Target, a non-specific serine/threonine protein kinase from Kutzneria sp. (possibly a single domain of it): MRLYQAQAHMFAGSVLEDRTAAMAEFGRAKALFGACGAEPLFRQAEIHQRRVGGRTRKPSQDGPVQLSDRERQIAELVAAGHTNRLIAEQLFMSPKTVEAHLSRIFTKLGVKTRAAVAAAWSQGF

Starting binder, a nanobody of 118 residues: QVQLVESGGGLVQPGGSLRLSCVASGFTSSFPLSNWFRQAPGKEREFVAGVNLNGGTTYYADSVKGRFTVSRDDAKNTVYLQMNSLKPEDTGVYYCKRLDAYTGKSLWGQGTQVTVSS

Here is the predicted structure of the unmutated complex.
Amino acid sequence: MRLYQAQAHMFAGSVLEDRTAAMAEFGRAKALFGACGAEPLFRQAEIHQRRVGGRTRKPSQDGPVQLSDRERQIAELVAAGHTNRLIAEQLFMSPKTVEAHLSRIFTKLGVKTRAAVAAAWSQGF
Amino acid sequence: QVQLVESGGGLVQPGGSLRLSCVASGFTSSFPLSNWFRQAPGKEREFVAGVNLNGGTTYYADSVKGRFTVSRDDAKNTVYLQMNSLKPEDTGVYYCKRLDAYTGKSLWGQGTQVTVSS
């Protein structure tokens, strides 16, 4: 049942012209595939969501306004105690790419350690 | 111990200006990021503006770009927020915040009230 619903959301996202609506549909598909343990389909939904989503998001109160969406994802995973390798695997990027994002996070937050990133994320910026 | 104290808030008419000060007491060399936040009644606290004191890079929320300017006086251990062209939606309690570069611990001031009203 959830798998069928997830596929319907994938289709809706693929045909919608409204970027925000399409992102929402792929987000729903991603959540449902995740709940089903359908890892390859979850990954496909995530790829489609990224293609539609771009970098036009306004700053969010859920994280530092200086951080990009990708940097926020990485900061959250650092706060959860993930290594760069695990972060790279979870976000489908190379460990070097994670390192580059962490370097930007360090500069933007004025911090020098992963512990400082984790603590700052937990308390808000 | 490091403490932050904001001042300079008050009541001002739309279109007016205020300059807020954030004075730090103690040694702040490990606190290079200095940010201003504000909170309106019934709303979540939001980022306004900031400066990384290493290198001087400044950051502004879109809602205040072109109207607000962050500046500093390192001899007085003070960061300023110059607020011009104030609007009613700028009303709120303004807080300064510093982040410990090594521990990530936040250091907050007590806040200063800014009210923009006719």

Residues are numbered sequentially along each chain, not by an antibody scheme. No binding measurements enter this account: every structure and outcome is a prediction.

The site comprises two helical stretches of the target, T107–L109 and A115–Q123, the G110–T113 loop between them, the terminal G124 and F125, and a segment around K58–Q66. In the starting design, the first baseline, CDR1 lies on target L109 and G110, and CDR2 reaches target Q66. CDR3 packs L99 against target L109, V111 and A120 and hydrogen-bonds to target K112, T113, Q123 and G124.

## Mutant 1

The first mutant combines Y59I, L99F and Y102W. In the baseline, Y59 rests on target Q66, L99 sits among target L109, V111 and A120, and Y102 lies against target K112 while its backbone bonds to target T113. The set is predicted to destabilize the complex, and no reliable pose emerges. Larger rings at 99 and 102 may crowd the CDR3 contact, although Y59I could also contribute.

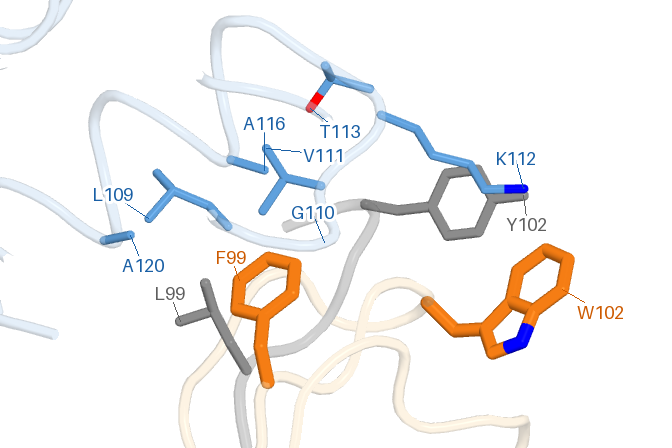
L99F and Y102W overlaid on the baseline pose near target L109, V111 and K112, with old side chains gray, new ones orange and target residues blue. Only one of the repeated predictions is pictured each time, with dashes for its possible hydrogen bonds; the text follows the consensus of the predictions, so the two can differ.

## Mutant 2

P32R, N35Y and Y59R replace a proline lying on target G110, an asparagine grazing target Q66 and the tyrosine packed on Q66. This mutant comes out behind in the prediction. Its placement is uncertain, but the added arginines may be unwelcome near target K108 and K112.

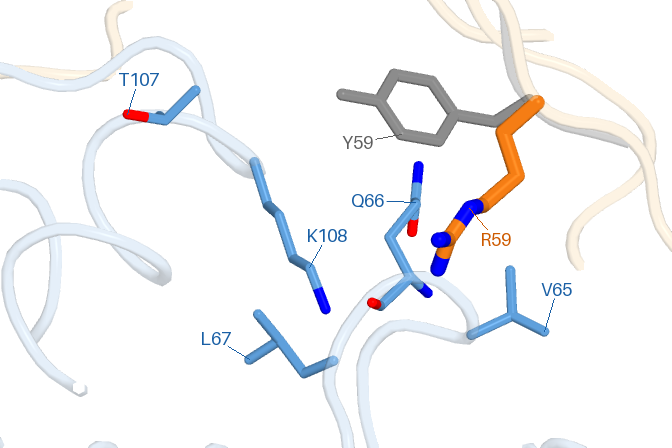
Y59R overlaid on the baseline pose near target V65, Q66 and K108.

## Mutant 3

Next come N52W, G104Y and S106T. N52 only brushes target T107, G104 lies lightly along target A116, A119, A120 and Q123, and S106 bonds to Q123 through backbone and side chain. The combination is predicted to be damaging, with no dependable binding geometry. Glycine may let CDR3 approach the alanine-rich helix more closely than a ring allows.

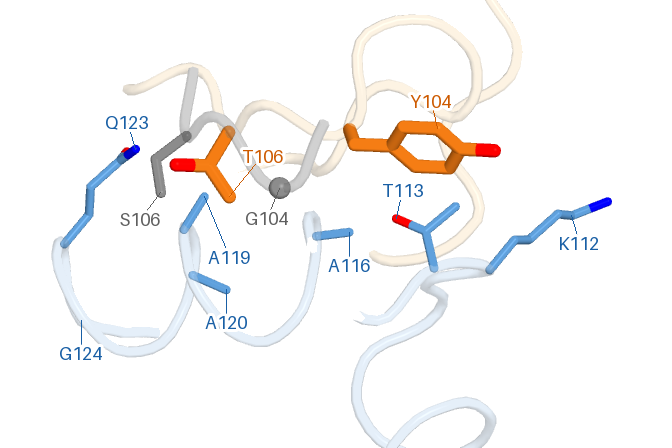
G104Y and S106T overlaid on the baseline pose beside target A116, A119, A120 and Q123.

## Mutant 4

P32E changes the contact with target G110, while G104R and K105L alter residues that skim the helix bearing target Q123. The prediction puts this mutant behind the baseline and leaves its pose unresolved. Limited room at 32 and 104 is one possible cause.

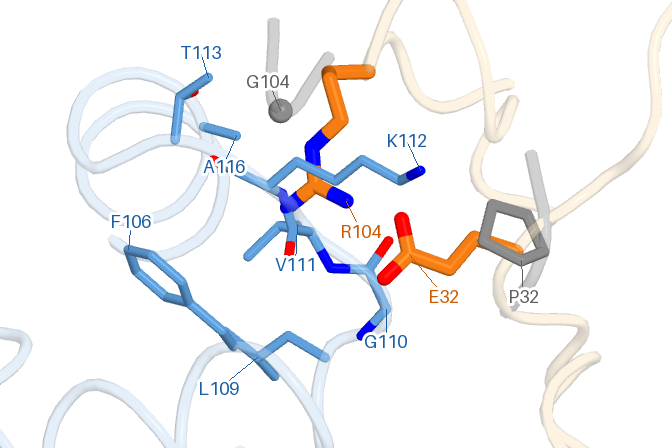
G104R and P32E overlaid on the baseline pose near target G110, K112 and A116.

## Mutant 5

This mutant carries L33E, D100L and T103Y. L33 packs against target L109, D100 grazes target V111 and A116, and T103 brushes target A115, A116 and A119. Together the substitutions are predicted to destabilize the complex. No trustworthy pose is available, though a carboxylate is probably a poor partner for the nonpolar target L109.

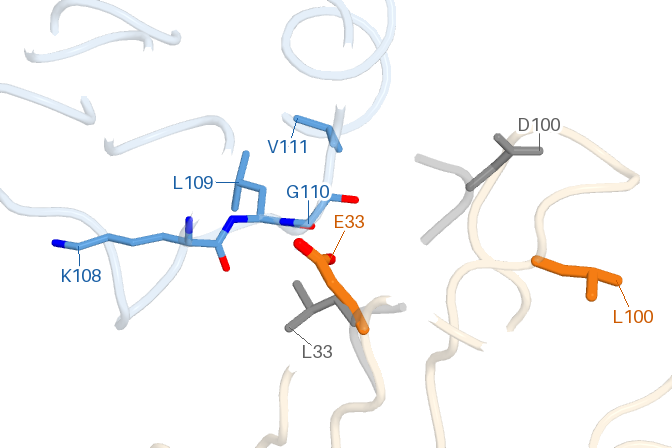
L33E and D100L overlaid on the baseline pose near target L109 and V111.

## Mutant 6

S30H, P32G, Y102T and K105E are introduced together. S30 has no consistent partner, P32 lies on target G110, Y102 contacts target K112 and T113, and K105 grazes target Q123. The mutant comes out far ahead in the prediction and becomes the baseline, with all four substitutions retained.

The pose shifts. The new residues do little directly: H30 brushes target K112, G32 skims target L109 and G110, E105 still grazes target Q123, and T102 keeps the backbone bond to target T113. Elsewhere, binder L33 gains a backbone hydrogen bond to target L109 and packing on target F125, and binder F37 meets target D62. Glycine may free CDR1 to settle against the target, but no single substitution can be credited.

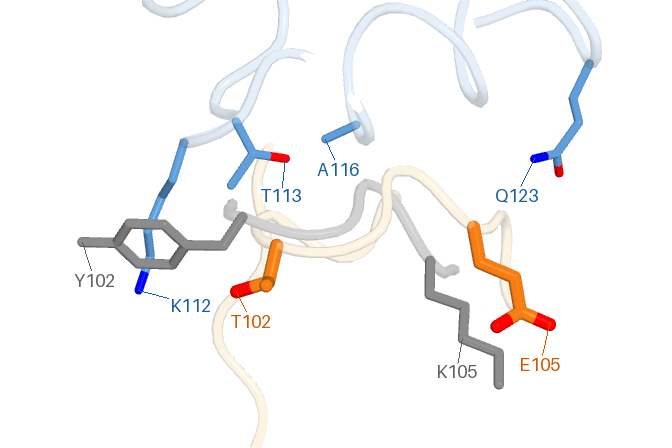
Y102T and K105E with target K112, T113, A116 and Q123.

## Mutant 7

The substitutions are L33V, N54Y, D100N and G104L. L33 now packs among target V65, L109 and F125, N54 bonds to the backbone of target G110, D100 grazes target V111, and the G104 backbone bonds to target Q123. The set is predicted to be severely damaging and yields no reliable pose. Valine may underfill the nonpolar patch, and tyrosine may forfeit the bond to target G110.

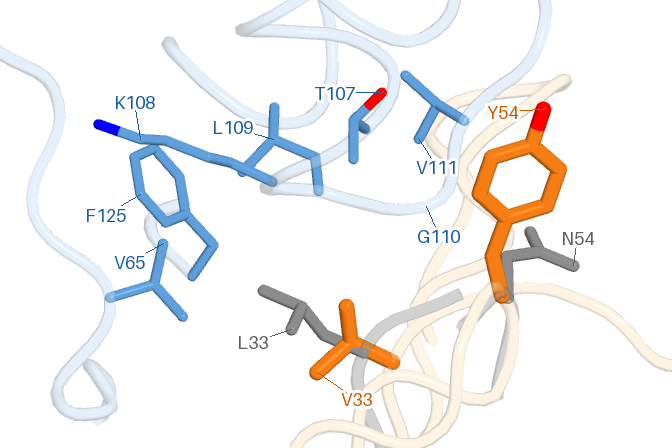
N54Y and L33V overlaid on the baseline pose near target V65, L109, G110 and F125.

## Mutant 8

H30S, G32S, L33F and T102S alter light contacts with target K112, L109 and G110, the leucine in the nonpolar patch, and the residue bonded to target T113. The prediction places this mutant far behind, with its position on the target in doubt. Phenylalanine preserves hydrophobicity, so any penalty at 33 would more likely reflect shape.

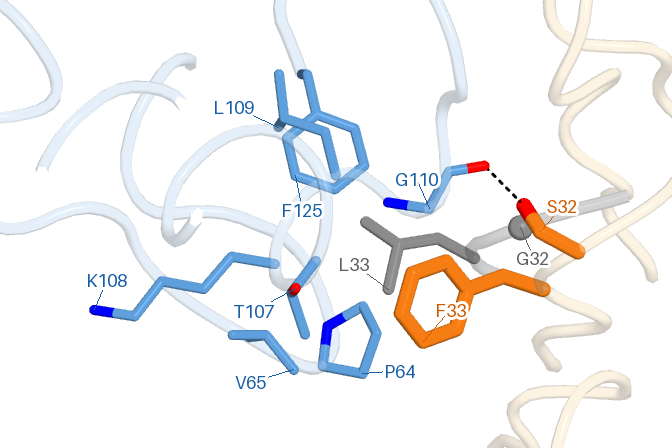
L33F and G32S with target V65, L109, G110 and F125.

## Mutant 9

A101F, E105D and S106N all fall in CDR3. A101 packs on target K112 and pairs with its backbone, E105 brushes target Q123, and S106 hydrogen-bonds to Q123. Strong destabilization of the complex is predicted, and no convincing pose remains. Larger residues at 101 and 106 may hold the loop too far away for its backbone bonds.

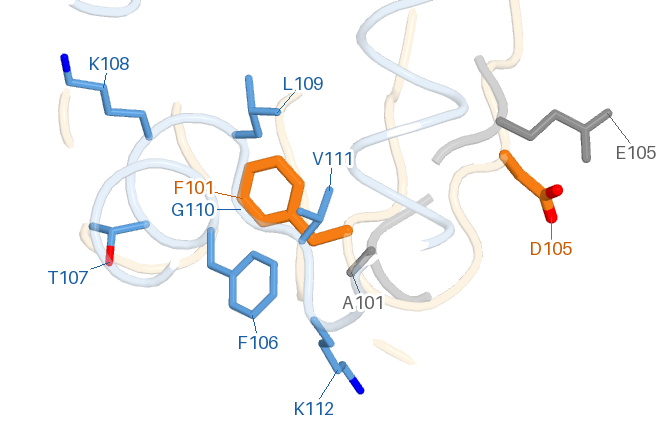
A101F and E105D overlaid on the baseline pose near target G110, V111 and K112.

## Mutant 10

Here Y59F, D100G, T103Q and S106N are combined. Y59 lies on target P64 and V65, D100 and T103 lightly touch target V111 and the alanine-rich helix, respectively, and S106 bonds to target Q123. The mutant is predicted to be highly damaging and cannot be placed reliably. It shares S106N with mutant 9, which makes that substitution a suspect without isolating it.

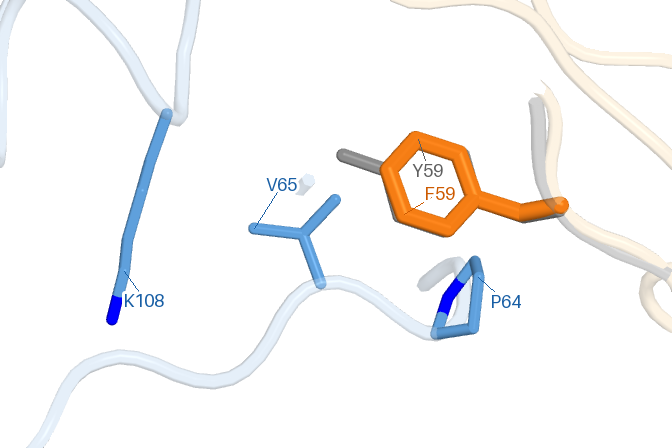
Y59F overlaid on the baseline pose near target P64, V65 and K108.

## Mutant 11

L33T, A101P and S106T affect residues whose backbones bond to target L109, K112 and Q123, respectively. This mutant falls far behind in the prediction, without a settled pose. Proline lacks an amide hydrogen and may disrupt the pairing with target K112, while threonine offers target V65 and F125 less nonpolar surface than leucine.

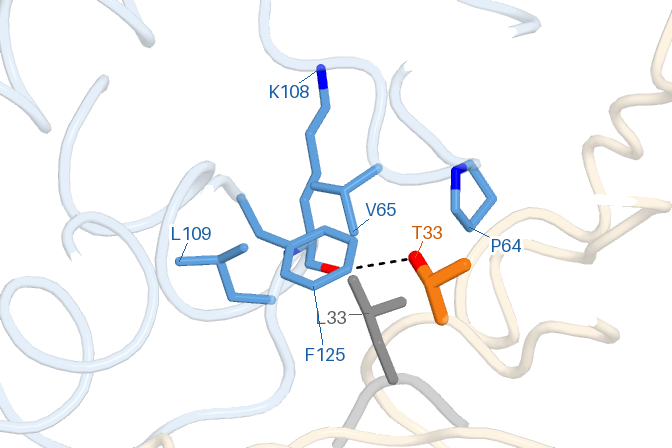
L33T with target V65, L109 and F125.

## Mutant 12

H30S, L33F and T102S return, now with E105Y. The outgoing residues touch target K112, the V65/L109/F125 patch, T113 and Q123, respectively. The set is predicted to destabilize the complex sharply, and its geometry is undetermined. Since G32 is intact here, the three substitutions shared with mutant 8 are the likelier source of both losses.

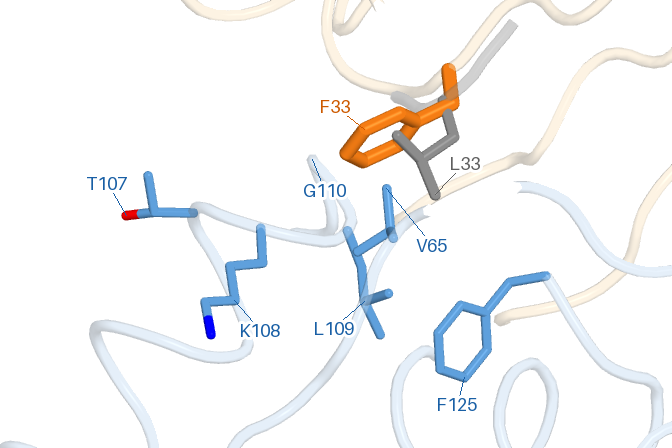
L33F overlaid on the baseline pose near target V65, L109 and F125.

## Mutant 13

H30E, T102E and E105S replace a histidine grazing target K112, a threonine whose backbone bonds to target T113, and a glutamate brushing target Q123. The combination is predicted to be advantageous, and all three substitutions pass into the new baseline.

E30 and E102 each form a salt bridge with target K112, and E102 preserves the backbone bond to T113. S105 only skims target A119 and Q123. Charge pairing with the lysine from both CDR1 and CDR3 plausibly explains the gain, although the individual shares are unknown.

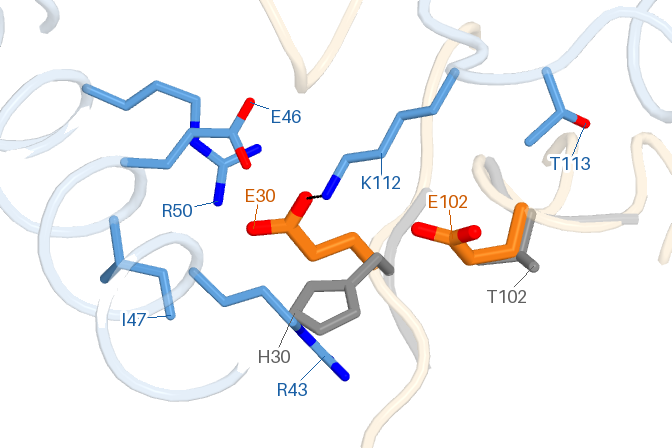
T102E and H30E near target R50, K112 and T113, with the previous binder overlaid on the new pose.

## Mutant 14

This mutant introduces N54Y, T58N and T103Y. N54 rests on target G110, T58 pairs backbone to backbone with target Q61, and T103 brushes target A115, A116 and A119. It comes out far behind in the prediction.

The tyrosines merely reproduce the old contacts, while N58 has no steady partner. Losing the pairing with target Q61 may matter, perhaps because asparagine favors an extended backbone less than threonine does.

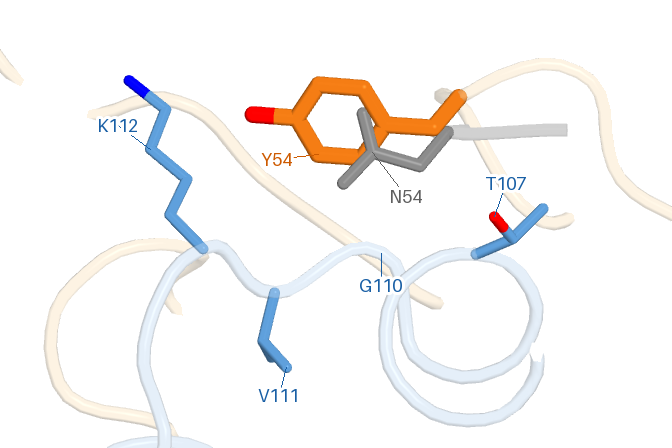
N54Y near target T107 and G110, with the previous binder overlaid on the new pose.

## Mutant 15

The next set is T28Q, N35V, D100W and E102Q. T28 has no consistent contact, N35 bonds to the backbone of target F125, D100 grazes target V111, and E102 engages target K112 and T113. Heavy damage is predicted, and no credible pose results. Valine cannot make the side-chain hydrogen bond of N35 and glutamine cannot form a salt bridge, so both are plausible causes.

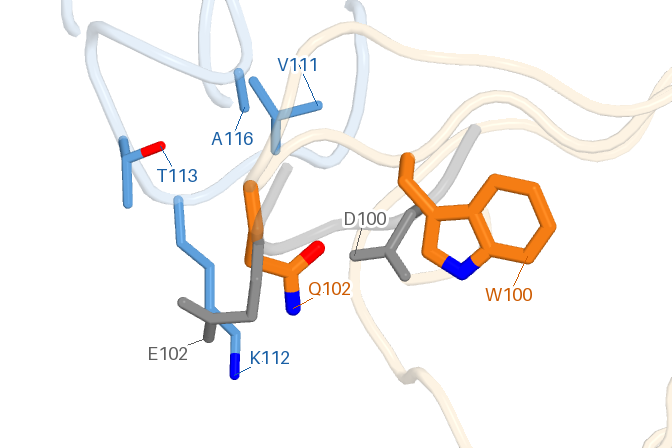
E102Q and D100W overlaid on the baseline pose near target V111, K112 and T113.

## Mutant 16

E30S, L33Y and S105Y replace a salt-bridge partner of target K112, the leucine on target V65, L109 and F125, and a serine skimming target A119 and Q123. They are predicted to destabilize the complex greatly.

S30 loses contact, and Y33 packs on target V65 and L109 but gives up F125 and the backbone bond to L109. Binder A101 and E102 also lose their backbone bonds to target K112 and T113. Y105 packs on target A119 and Q123, and binder N35, F47 and K97 gain contacts with target P64, D62 and F125, respectively. These additions apparently cannot offset the loosened hold on target L109–T113.

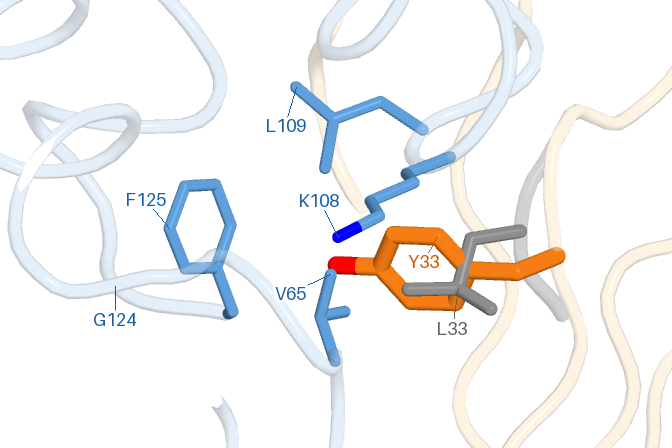
L33Y with target V65, L109 and F125.

## Final design and target preferences

Mutant 13 is the best design overall: QVQLVESGGGLVQPGGSLRLSCVASGFTSEFGLSNWFRQAPGKEREFVAGVNLNGGTTYYADSVKGRFTVSRDDAKNTVYLQMNSLKPEDTGVYYCKRLDAETGSSLWGQGTQVTVSS

It differs from the start by S30E, P32G, Y102E and K105S and comes out far ahead of it in the prediction, although confidence in the modelled interface is only moderate.

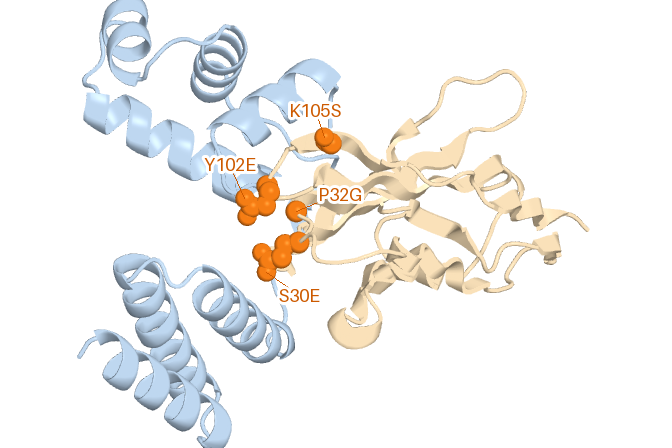
The final complex, with the target pale blue, the binder pale orange and side chains that differ from the start as orange spheres.

The predictions favor acidic residues at binder positions 30 and 102 to pair with target K112, and leucines at 33 and 99 to cover the nonpolar surface of target V65, L109, A120 and F125. Flexible glycine at 32 accompanies the improved pose. Backbone pairing runs through the interface: binder L33 with target L109, A101 with target K112, and T58 and Y60 with target Q61. Small polar residues complete it, with binder N35 bonding to target F125, N52 to target T107 and K108, and S106 to target Q123. Binder K97 bonds to target G124, and binder K65 forms a salt bridge with target D62, although the binder's own D62 lies close to that like charge.

Because substitutions always come in groups, the cautions are inferences. The predictions disfavor mutants that replace L33 or S106, enlarge A101 or G104, disturb the pairing at T58, or remove the charges facing target K112. Every mutant that introduces phenylalanine, tyrosine or tryptophan comes out behind, suggesting that this site favors close backbone approach and matched charge over added bulk.